The target is HpaR, the homoprotocatechuate degradation operon regulator from Pseudomonadota.

Target sequence: MARDQAFTHRNLPLLLLKAREALMQNRRPALRAHGLSDQQWRVLRVLAEPAHAAGLDTGTLAREAHLLGPSLTGMLVRMEAAGLVQRERSAEDARRSVVRATPAGAALAASLRQAIEAQYGELEAHIGPQRLTQLYALLDELIALQGSDEEQETEDMTSLASAANPLTGSVA

Starting nanobody binder, numbered sequentially along its chain: QVQLQESGGGLVQAGGSLRLSCAASGSIGRIIYMGWYRQAPGKQREFVAISFLEVRSDAGSVKGRFTISRDNAKNTVYLQMNSLEPEDTAVYYCNVATRRESYWGQGTQVTVSA

Folding the sequences together gives this model.
Amino acid sequence: MARDQAFTHRNLPLLLLKAREALMQNRRPALRAHGLSDQQWRVLRVLAEPAHAAGLDTGTLAREAHLLGPSLTGMLVRMEAAGLVQRERSAEDARRSVVRATPAGAALAASLRQAIEAQYGELEAHIGPQRLTQLYALLDELIALQGSDEEQETEDMTSLASAANPLTGSVA
Amino acid sequence: QVQLQESGGGLVQAGGSLRLSCAASGSIGRIIYMGWYRQAPGKQREFVAISFLEVRSDAGSVKGRFTISRDNAKNTVYLQMNSLEPEDTAVYYCNVATRRESYWGQGTQVTVSA
């Protein structure tokens, strides 16, 4: 009797993880061909954006690349040794360092971006541009739930348990 | 000043081969990145091949037909192009980057006749 109980909904966090892994399996050959790991590419992609040409401090870079601080520190050492990034002292605060892409790092990012955009072109051809746009919108909505929870949490410090978001549980 | 001189382009029949060269002159520092790109009429410039440190790779559309190599003593990089097809007709460009600077060549025409 109890074993007849089933979840009403699919395991969305696991489905998203599987979808991400499927995309990354197709991405990995291009990253390997450019000598980059997924995490190194996330860092380089952020630094290669025109808005970040002046560089970013390591805290901001960790947030923009969605990486933990300790993981970023070790990765930056390797990327700097490879000539892809460089660290400089901040002009505003010499106690802080700023990280930016070198010309070699930017060139590598540009060539890899072209390969990755071709993969998106294949995806778009397969599922259609309208459906791809809808997918982006839905993912943005899911991501924004974190922002709404943070705003509610900020406004009501005493209701953490009742504001707990089921989207953050259960997959690990 | 650093200048890049591409050479080795020209007219070739389908199935033929060409070897492109990109020679850097002047005080160019340690070359970290070397890429070959091409641009056909009416198309955007597309990536062809890369040599990054010890890693070498080519684009999927030309995979296995083109081989990148370099001679560090001459500051020269090569693109060996085999089994050429009319669709390979384009202006080919060399992009070279160091820790400090990035350079582009002027381009060399490759024309593959049917």
């Amino acid at each position: 009797m109890a074993r007849d109980q089933a979840f009403t909904h699919r395991n969305l966090p696991l489905l998203l993880l599987k979808a991400r892994e499927a995309l990354m399996q197709n991405r990995r050959p291009a990253l390997r061909a450019h000598g980059l790991s997924d995490q190194q590419w996330r860092v380089l992609r952020v630094l290669a954006e025109p808005a970040h040409a002046a560089g970013l401090d390591t805290g901001t870079l960790a947030r923009e690349a969605h990486l933990l601080g300790p993981s970023l520190t070790g990765m930056l050492v390797r990327m700097e040794a490879a000539g892809l990034v460089q660290r400089e002292r901040s002009a505003e605060d010499a106690r802080r360092s700023v990280v930016r892409a070198t010309p070699a790092g930017a060139a590598l990012a540009a060539s890899l971006r072209q390969a990755i955009e071709a993969q998106y072109g294949e995806l778009e051809a397969h599922i259609g541009p309208q459906r791809l746009t809808q997918l982006y919108a839905l993912l943005d909505e899911l991501i924004a739930l974190q922002g709404s929870d943070e705003e509610q949490e900020t406004e009501d410090m005493t209701s953490l348990a009742s504001a707990a978001n089921p989207l953050t549980g259960s997959v690990a | 000043q650093v200048q890049l001189q591409e050479s080795g382009g020209g007219l070739v029949q389908a199935g033929g081969s060409l070897r492109l060269s990109c020679a850097a002159s002047g005080s160019i520092g340690r070359i970290i990145y070397m890429g070959w790109y091409r641009q056909a009429p009416g198309k955007q410039r597309e990536f062809v091949a890369i040599s990054f440190l010890e890693v070498r790779s080519d684009a999927g559309s030309v995979k296995g037909r083109f081989t990148i190599s370099r001679d560090n003593a001459k500051n020269t990089v090569y693109l060996q192009m085999n089994s050429l097809e009319p669709e390979d007709t384009a202006v080919y460009y060399c992009n070279v980057a160091t820790r400090r600077e990035s350079y582009w060549g002027q381009g060399t025409q490759v024309t593959v006749s049917a």

All structures and outcomes here are model predictions, not experimental results.

Is the S57T, T98V variant predicted to bind better than the starting design, worse, or the same? Far worse. In the starting binder, CDR2's S57 rests against target A33, and CDR3's T98 forms a backbone-to-backbone hydrogen bond with target A104. The variant has no reliable pose, so neither added branching at 57 nor the lost hydroxyl at 98 can be singled out.

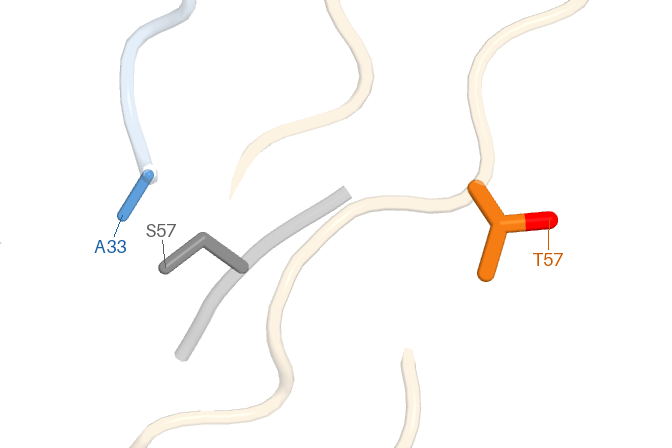
S57T overlaid on the earlier pose near target A33, with the old side chain gray, the new one orange and target residues blue. Throughout, dashed lines are the polar contacts of just the one model drawn; the text goes by what most predictions agree on, which may be fewer bonds.

Is L53Y with A97W predicted to gain affinity? No, it reduces it sharply. CDR2's L53 only grazes target A82, while CDR3's A97 sits against target A104. No dependable pose emerges, perhaps because tryptophan needs far more room than alanine's methyl group.

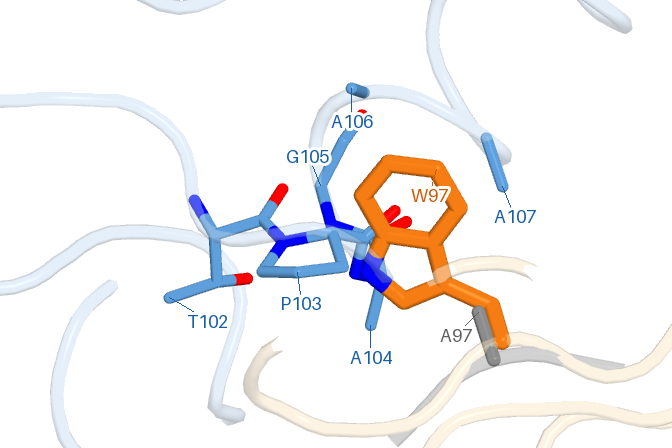
A97W overlaid on the earlier pose, beside target P103, A104 and A107.

Does the modelled binder bind better with V55I and E101D? Yes, better, and this becomes the running best. CDR2's V55 merely brushes target R32, A33 and G35, whereas isoleucine, one carbon larger, settles against A33. CDR3's residue 101 skims target P103 either way, so improved packing at 55 is the likelier explanation.

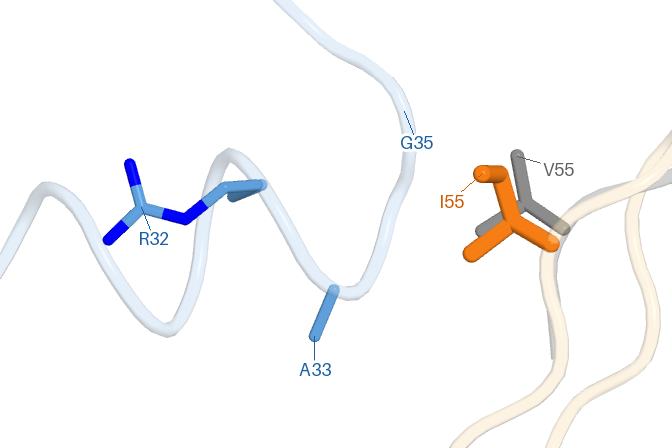
V55I beside target R32, A33 and G35.

Should I32L with F52I be considered a predicted gain in binding? No, it loses heavily. CDR1's I32 lies against target G83 and A104, and CDR2's F52 against target L84 and L108. Both replacements are hydrophobic, yet no convincing pose remains, suggesting that shape matters too.

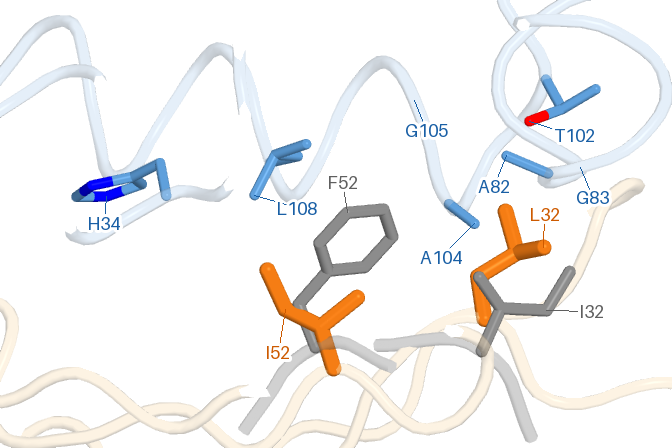
F52I and I32L overlaid on the earlier pose, near target G83, A104 and L108.

Would you expect S57N with S102A to help the binder engage the target? It should hinder engagement badly. Binder S57 contacts target A33, and CDR3's S102 hardly reaches target P103. The variant cannot be placed with confidence, and these modest contacts do not explain why.

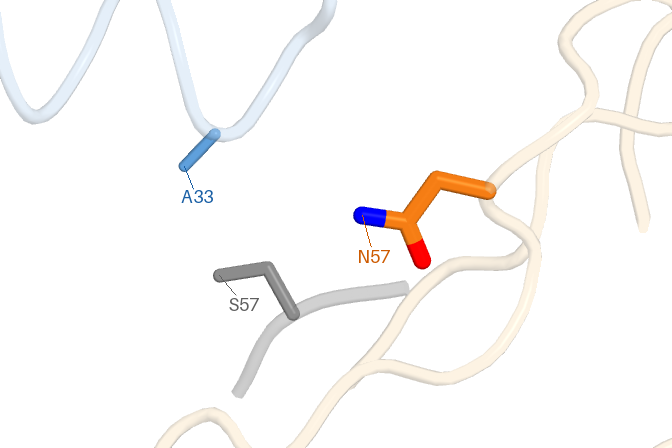
S57N overlaid on the earlier pose, beside target A33.

Is the predicted effect of I55F, S57Y and T98Y on affinity positive, negative, or null? Strongly negative. Binder I55 and S57 both lean on target A33, while T98 bonds to target A104's backbone. Three aromatic rings may crowd these close approaches, though there is no trustworthy pose to show it.

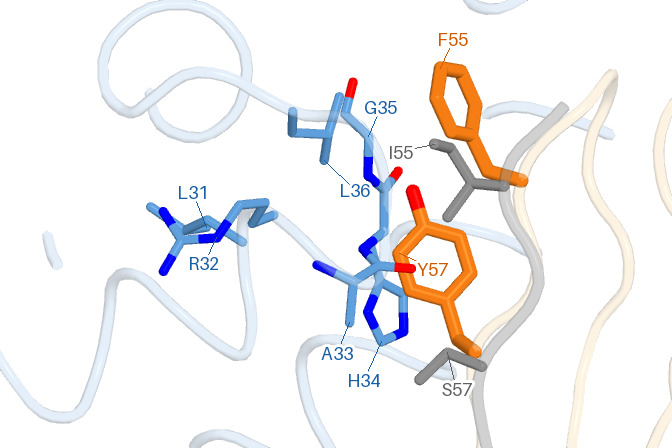
I55F and S57Y overlaid on the earlier pose, near target A33, H34 and G35.

How does the I32M, A97T, R99L variant compare with the running best in predicted binding? Far worse. Binder I32 and A97 both meet target A104, while CDR3's R99 touches target G83 and hydrogen-bonds to target E80's backbone. Leucine's side chain cannot donate such a bond, which may contribute, but the variant's pose is unresolved.

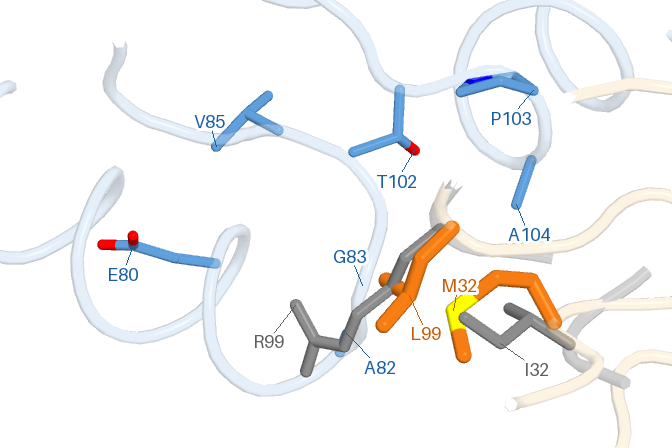
R99L and I32M overlaid on the earlier pose, near target E80, G83 and A104.

Do Y33F and S102A raise computed affinity? No, they reduce it. CDR1's Y33 spreads across target A104, A107, L108 and S111, while binder S102 is peripheral. Each mutation removes just a hydroxyl, and with the pose uncertain, the cause stays open.

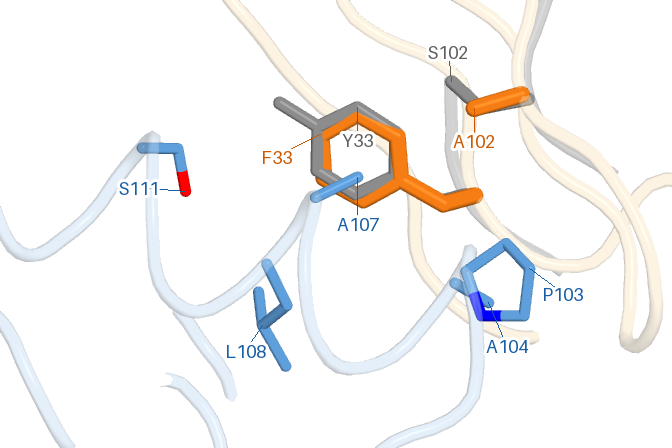
Y33F and S102A near target P103, A104, A107, L108 and S111.

Is the binder predicted to bind better with Y33F, S57N and D58S? Yes, far better, and all three join the running best. Binder F33 keeps tyrosine's contacts on a largely nonpolar helix face, N57 still meets target A33, and I55 now also packs against target H34 and G35.

Y33F and S57N each appeared in a losing variant, so context seems to matter. D58S removes a negative charge from CDR2 and might help the loop settle, but neither residue at 58 contacts the target steadily, and its effect is not isolated.

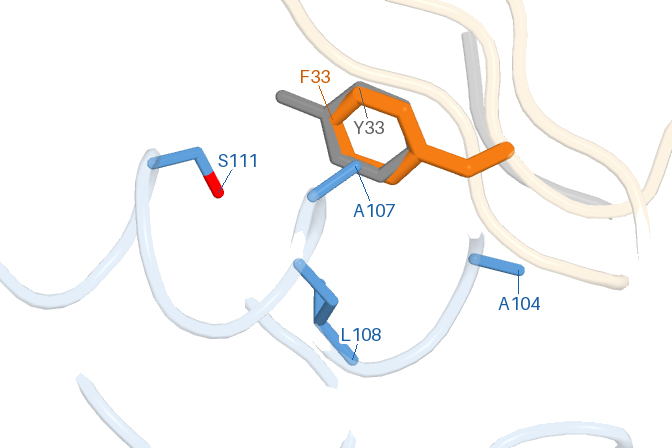
Y33F beside target A104, A107, L108 and S111.

Does F52L with S102T count as a gain in modelled binding? No, it is a large loss. Binder F52 bridges target L84 and L108, whereas S102 scarcely touches target P103. No firm pose is found, and losing the broad ring is a plausible cause, as with F52I.

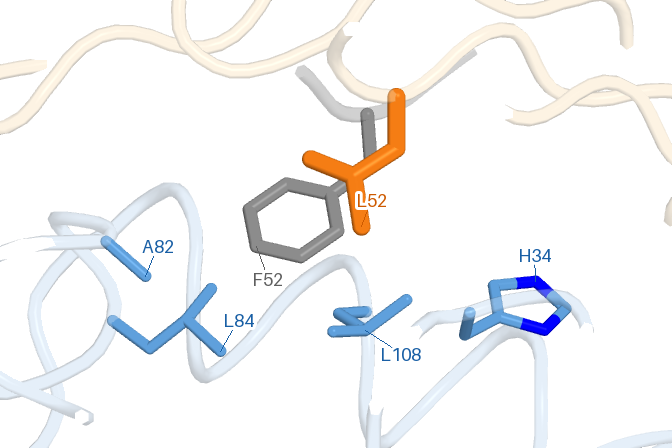
F52L near target L84 and L108.

Would you expect E54D and S102A to help engagement? Yes, they should help, and both enter the running best. CDR2's residue 54 has no lasting target contact before or after, and binder 102 still just brushes target P103. Binder N57, however, gains a hydrogen bond to target H34, suggesting an indirect benefit. S102A's earlier losses evidently do not rule it out.

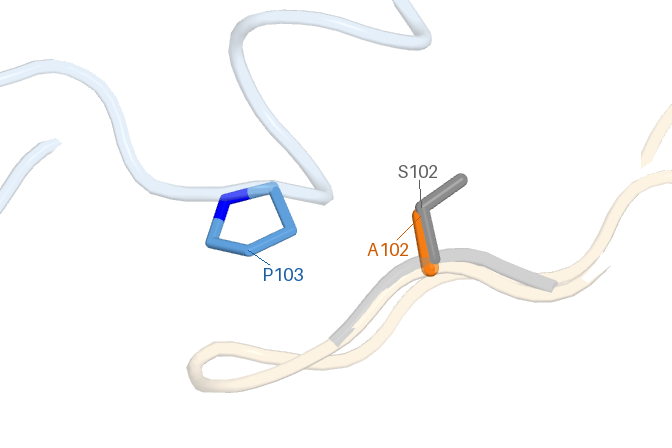
S102A beside target P103.

Which way do N57L and A102F move predicted affinity? Steeply down. Binder N57 packs against target A33 and bonds to H34, and leucine has no polar side-chain group to replace its amide. Phenylalanine also adds bulk near target P103, and without a credible pose either could be responsible.

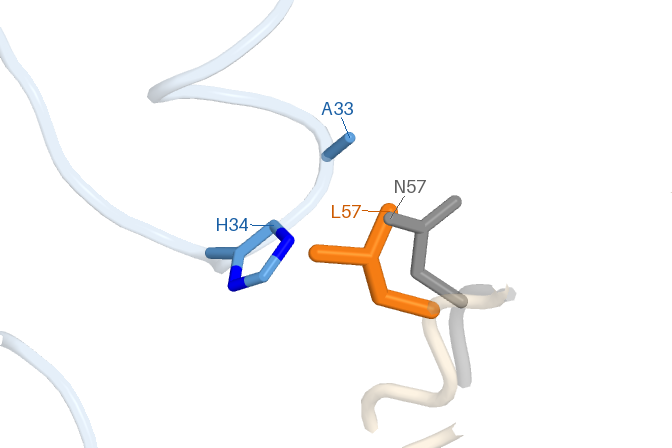
N57L overlaid on the earlier pose, beside target A33 and H34.

Is the I55L, R100K variant predicted to be better, worse, or the same? Worse. Binder I55 touches target H34 and G35, but leucine keeps only H34, so isoleucine's branching may suit this helix end better. CDR3's residue 100 stays positively charged and only grazes target P103.

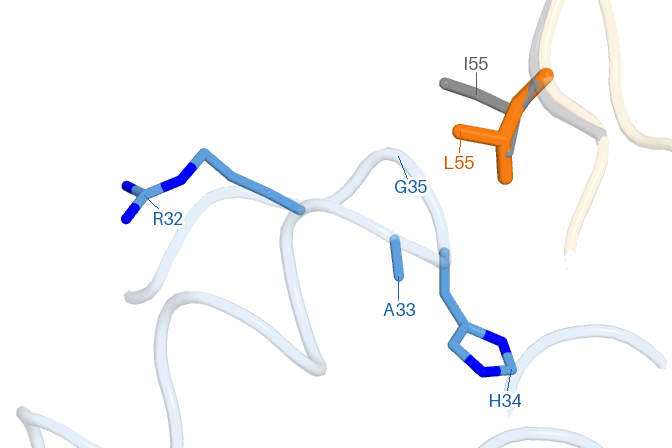
I55L beside target H34 and G35.

Are F52L, I55K and N57L together predicted to gain affinity? No, they reduce it greatly. Binder L52 keeps target L84 but loses L108, K55 loses target G35, and L57 trades target A33 and the hydrogen bond for simple packing on H34. Although binder I50 gains target S111, F33 and framework F47 lose it, and F47 also leaves H34. The interface appears to loosen broadly.

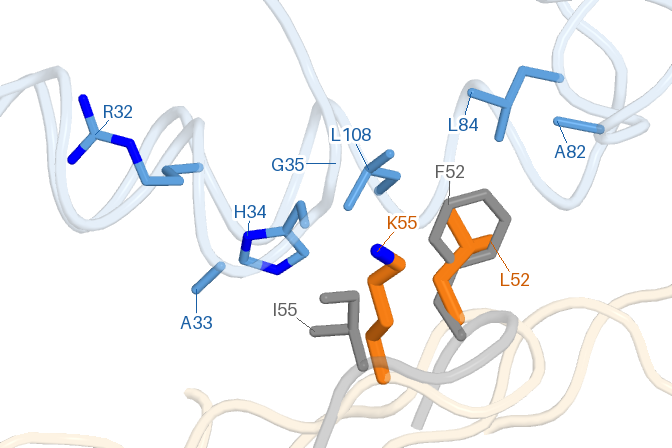
I55K and F52L near target H34, G35, L84 and L108.

Does the modelled binder do better with I50Y, I55L and D101N? No, worse. CDR2's I50 packs against target H34, and tyrosine adds a hydrogen bond there while reaching L108 and S111. Binder F52, N57 and A97 also gain contacts, and N101 remains peripheral.

However, binder L55 loses target G35, I32 loses G83, F33 loses S111 and F47 loses H34. The larger ring may gain its contacts at its neighbours' expense, though I55L also featured in an earlier loss.

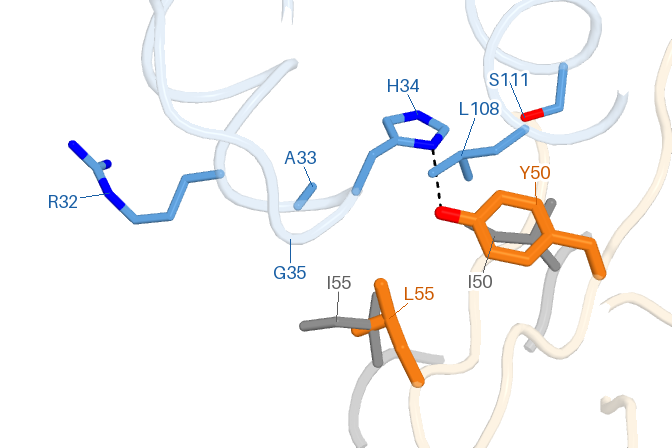
I50Y and I55L near target H34, G35, L108 and S111.

Should F52Y, T98S and A102S be considered a predicted gain in binding? No, they lose a great deal. Binder Y52 still meets target L84 and L108, S98 keeps the backbone bond to target A104, and S102 skims target P103. Elsewhere, binder F33 loses target S111 and N57 loses its bond to H34. A hydroxyl may sit poorly beside two leucines, though the contacts only partly explain so large a drop.

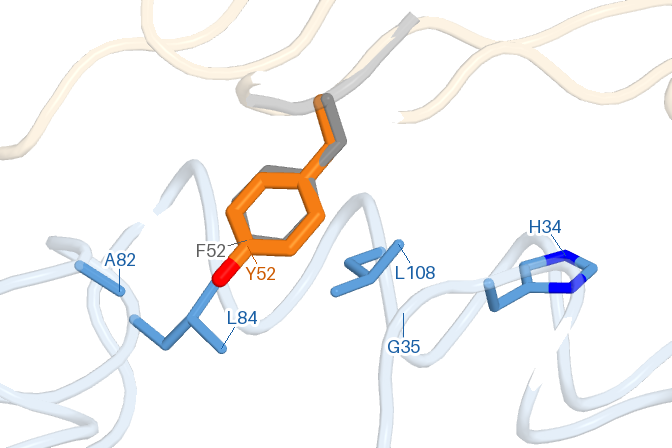
F52Y near target H34, L84 and L108.

Would you expect I50L with A97E to help the binder engage? No, it should be a severe hindrance. Binder I50 rests on target H34 and A97 on target A104, but the variant has no well-defined pose. Like tryptophan and threonine, glutamate may be too large at 97, although each came with other mutations.

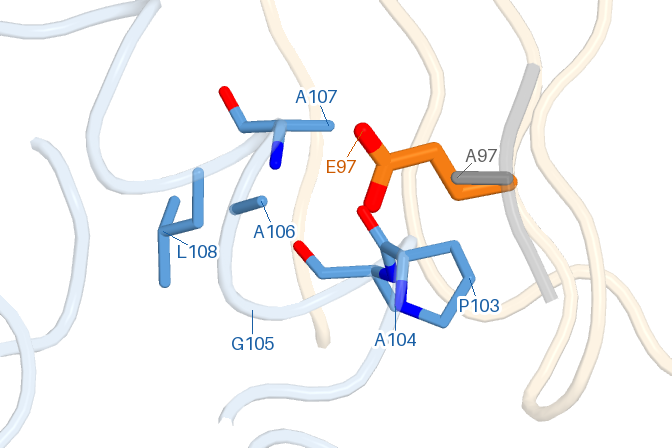
A97E overlaid on the earlier pose, beside target P103, A104 and A107.

Is the computed effect of D54G and D101E on affinity positive, negative, or null? Negative. Binder 54 still makes no stable contact, and 101 still grazes target P103. Binder L53 gains target A82, but F47 loses target H34 and S111, and I55 loses H34. Glycine's flexibility may unsettle CDR2.

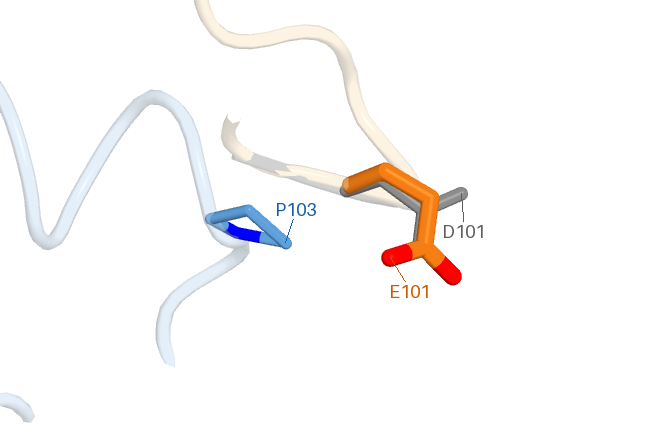
D101E beside target P103.

The overall best carries Y33F, E54D, V55I, S57N, D58S, E101D and S102A. It is predicted to bind far better than the start, with a confidently modelled interface.

Final sequence: QVQLQESGGGLVQAGGSLRLSCAASGSIGRIIFMGWYRQAPGKQREFVAISFLDIRNSAGSVKGRFTISRDNAKNTVYLQMNSLEPEDTAVYYCNVATRRDAYWGQGTQVTVSA

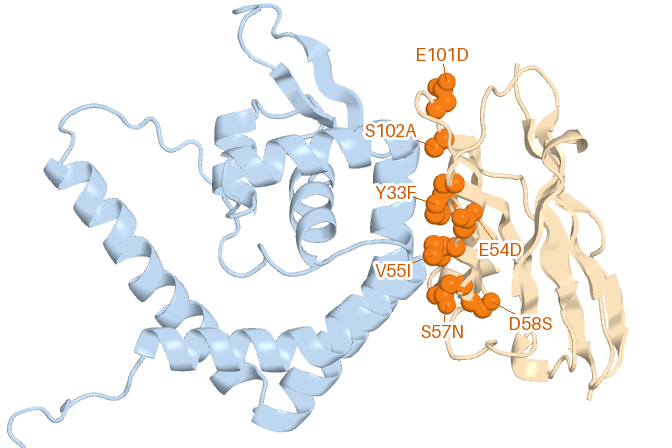
The final complex, with the target pale blue, the binder pale orange and side chains that differ from the start as orange spheres.

The predictions favor closely fitted hydrophobic side chains on the target's helix from A104 to S111 and the neighbouring G83 and L84. Binder F33 covers the helix face, F52 bridges the two leucines, I32 spans G83 and A104, and a small A97 sits against A104.

Around target A33 to G35, they favor binder F47, I50 and I55 for packing, with an amide at 57 to hydrogen-bond to H34. Further hydrogen bonds join binder F47's backbone to target Q114, T98's backbone to target A104, and R99 to target E80's backbone.

They disfavor variants that replace F52 or I32, enlarge A97, put leucine at 55 or 57, or add aromatic bulk near target A33 and H34. Because mutations always came in groups, these preferences remain inferences, and both extra contacts and seemingly conservative swaps can accompany weaker predicted binding.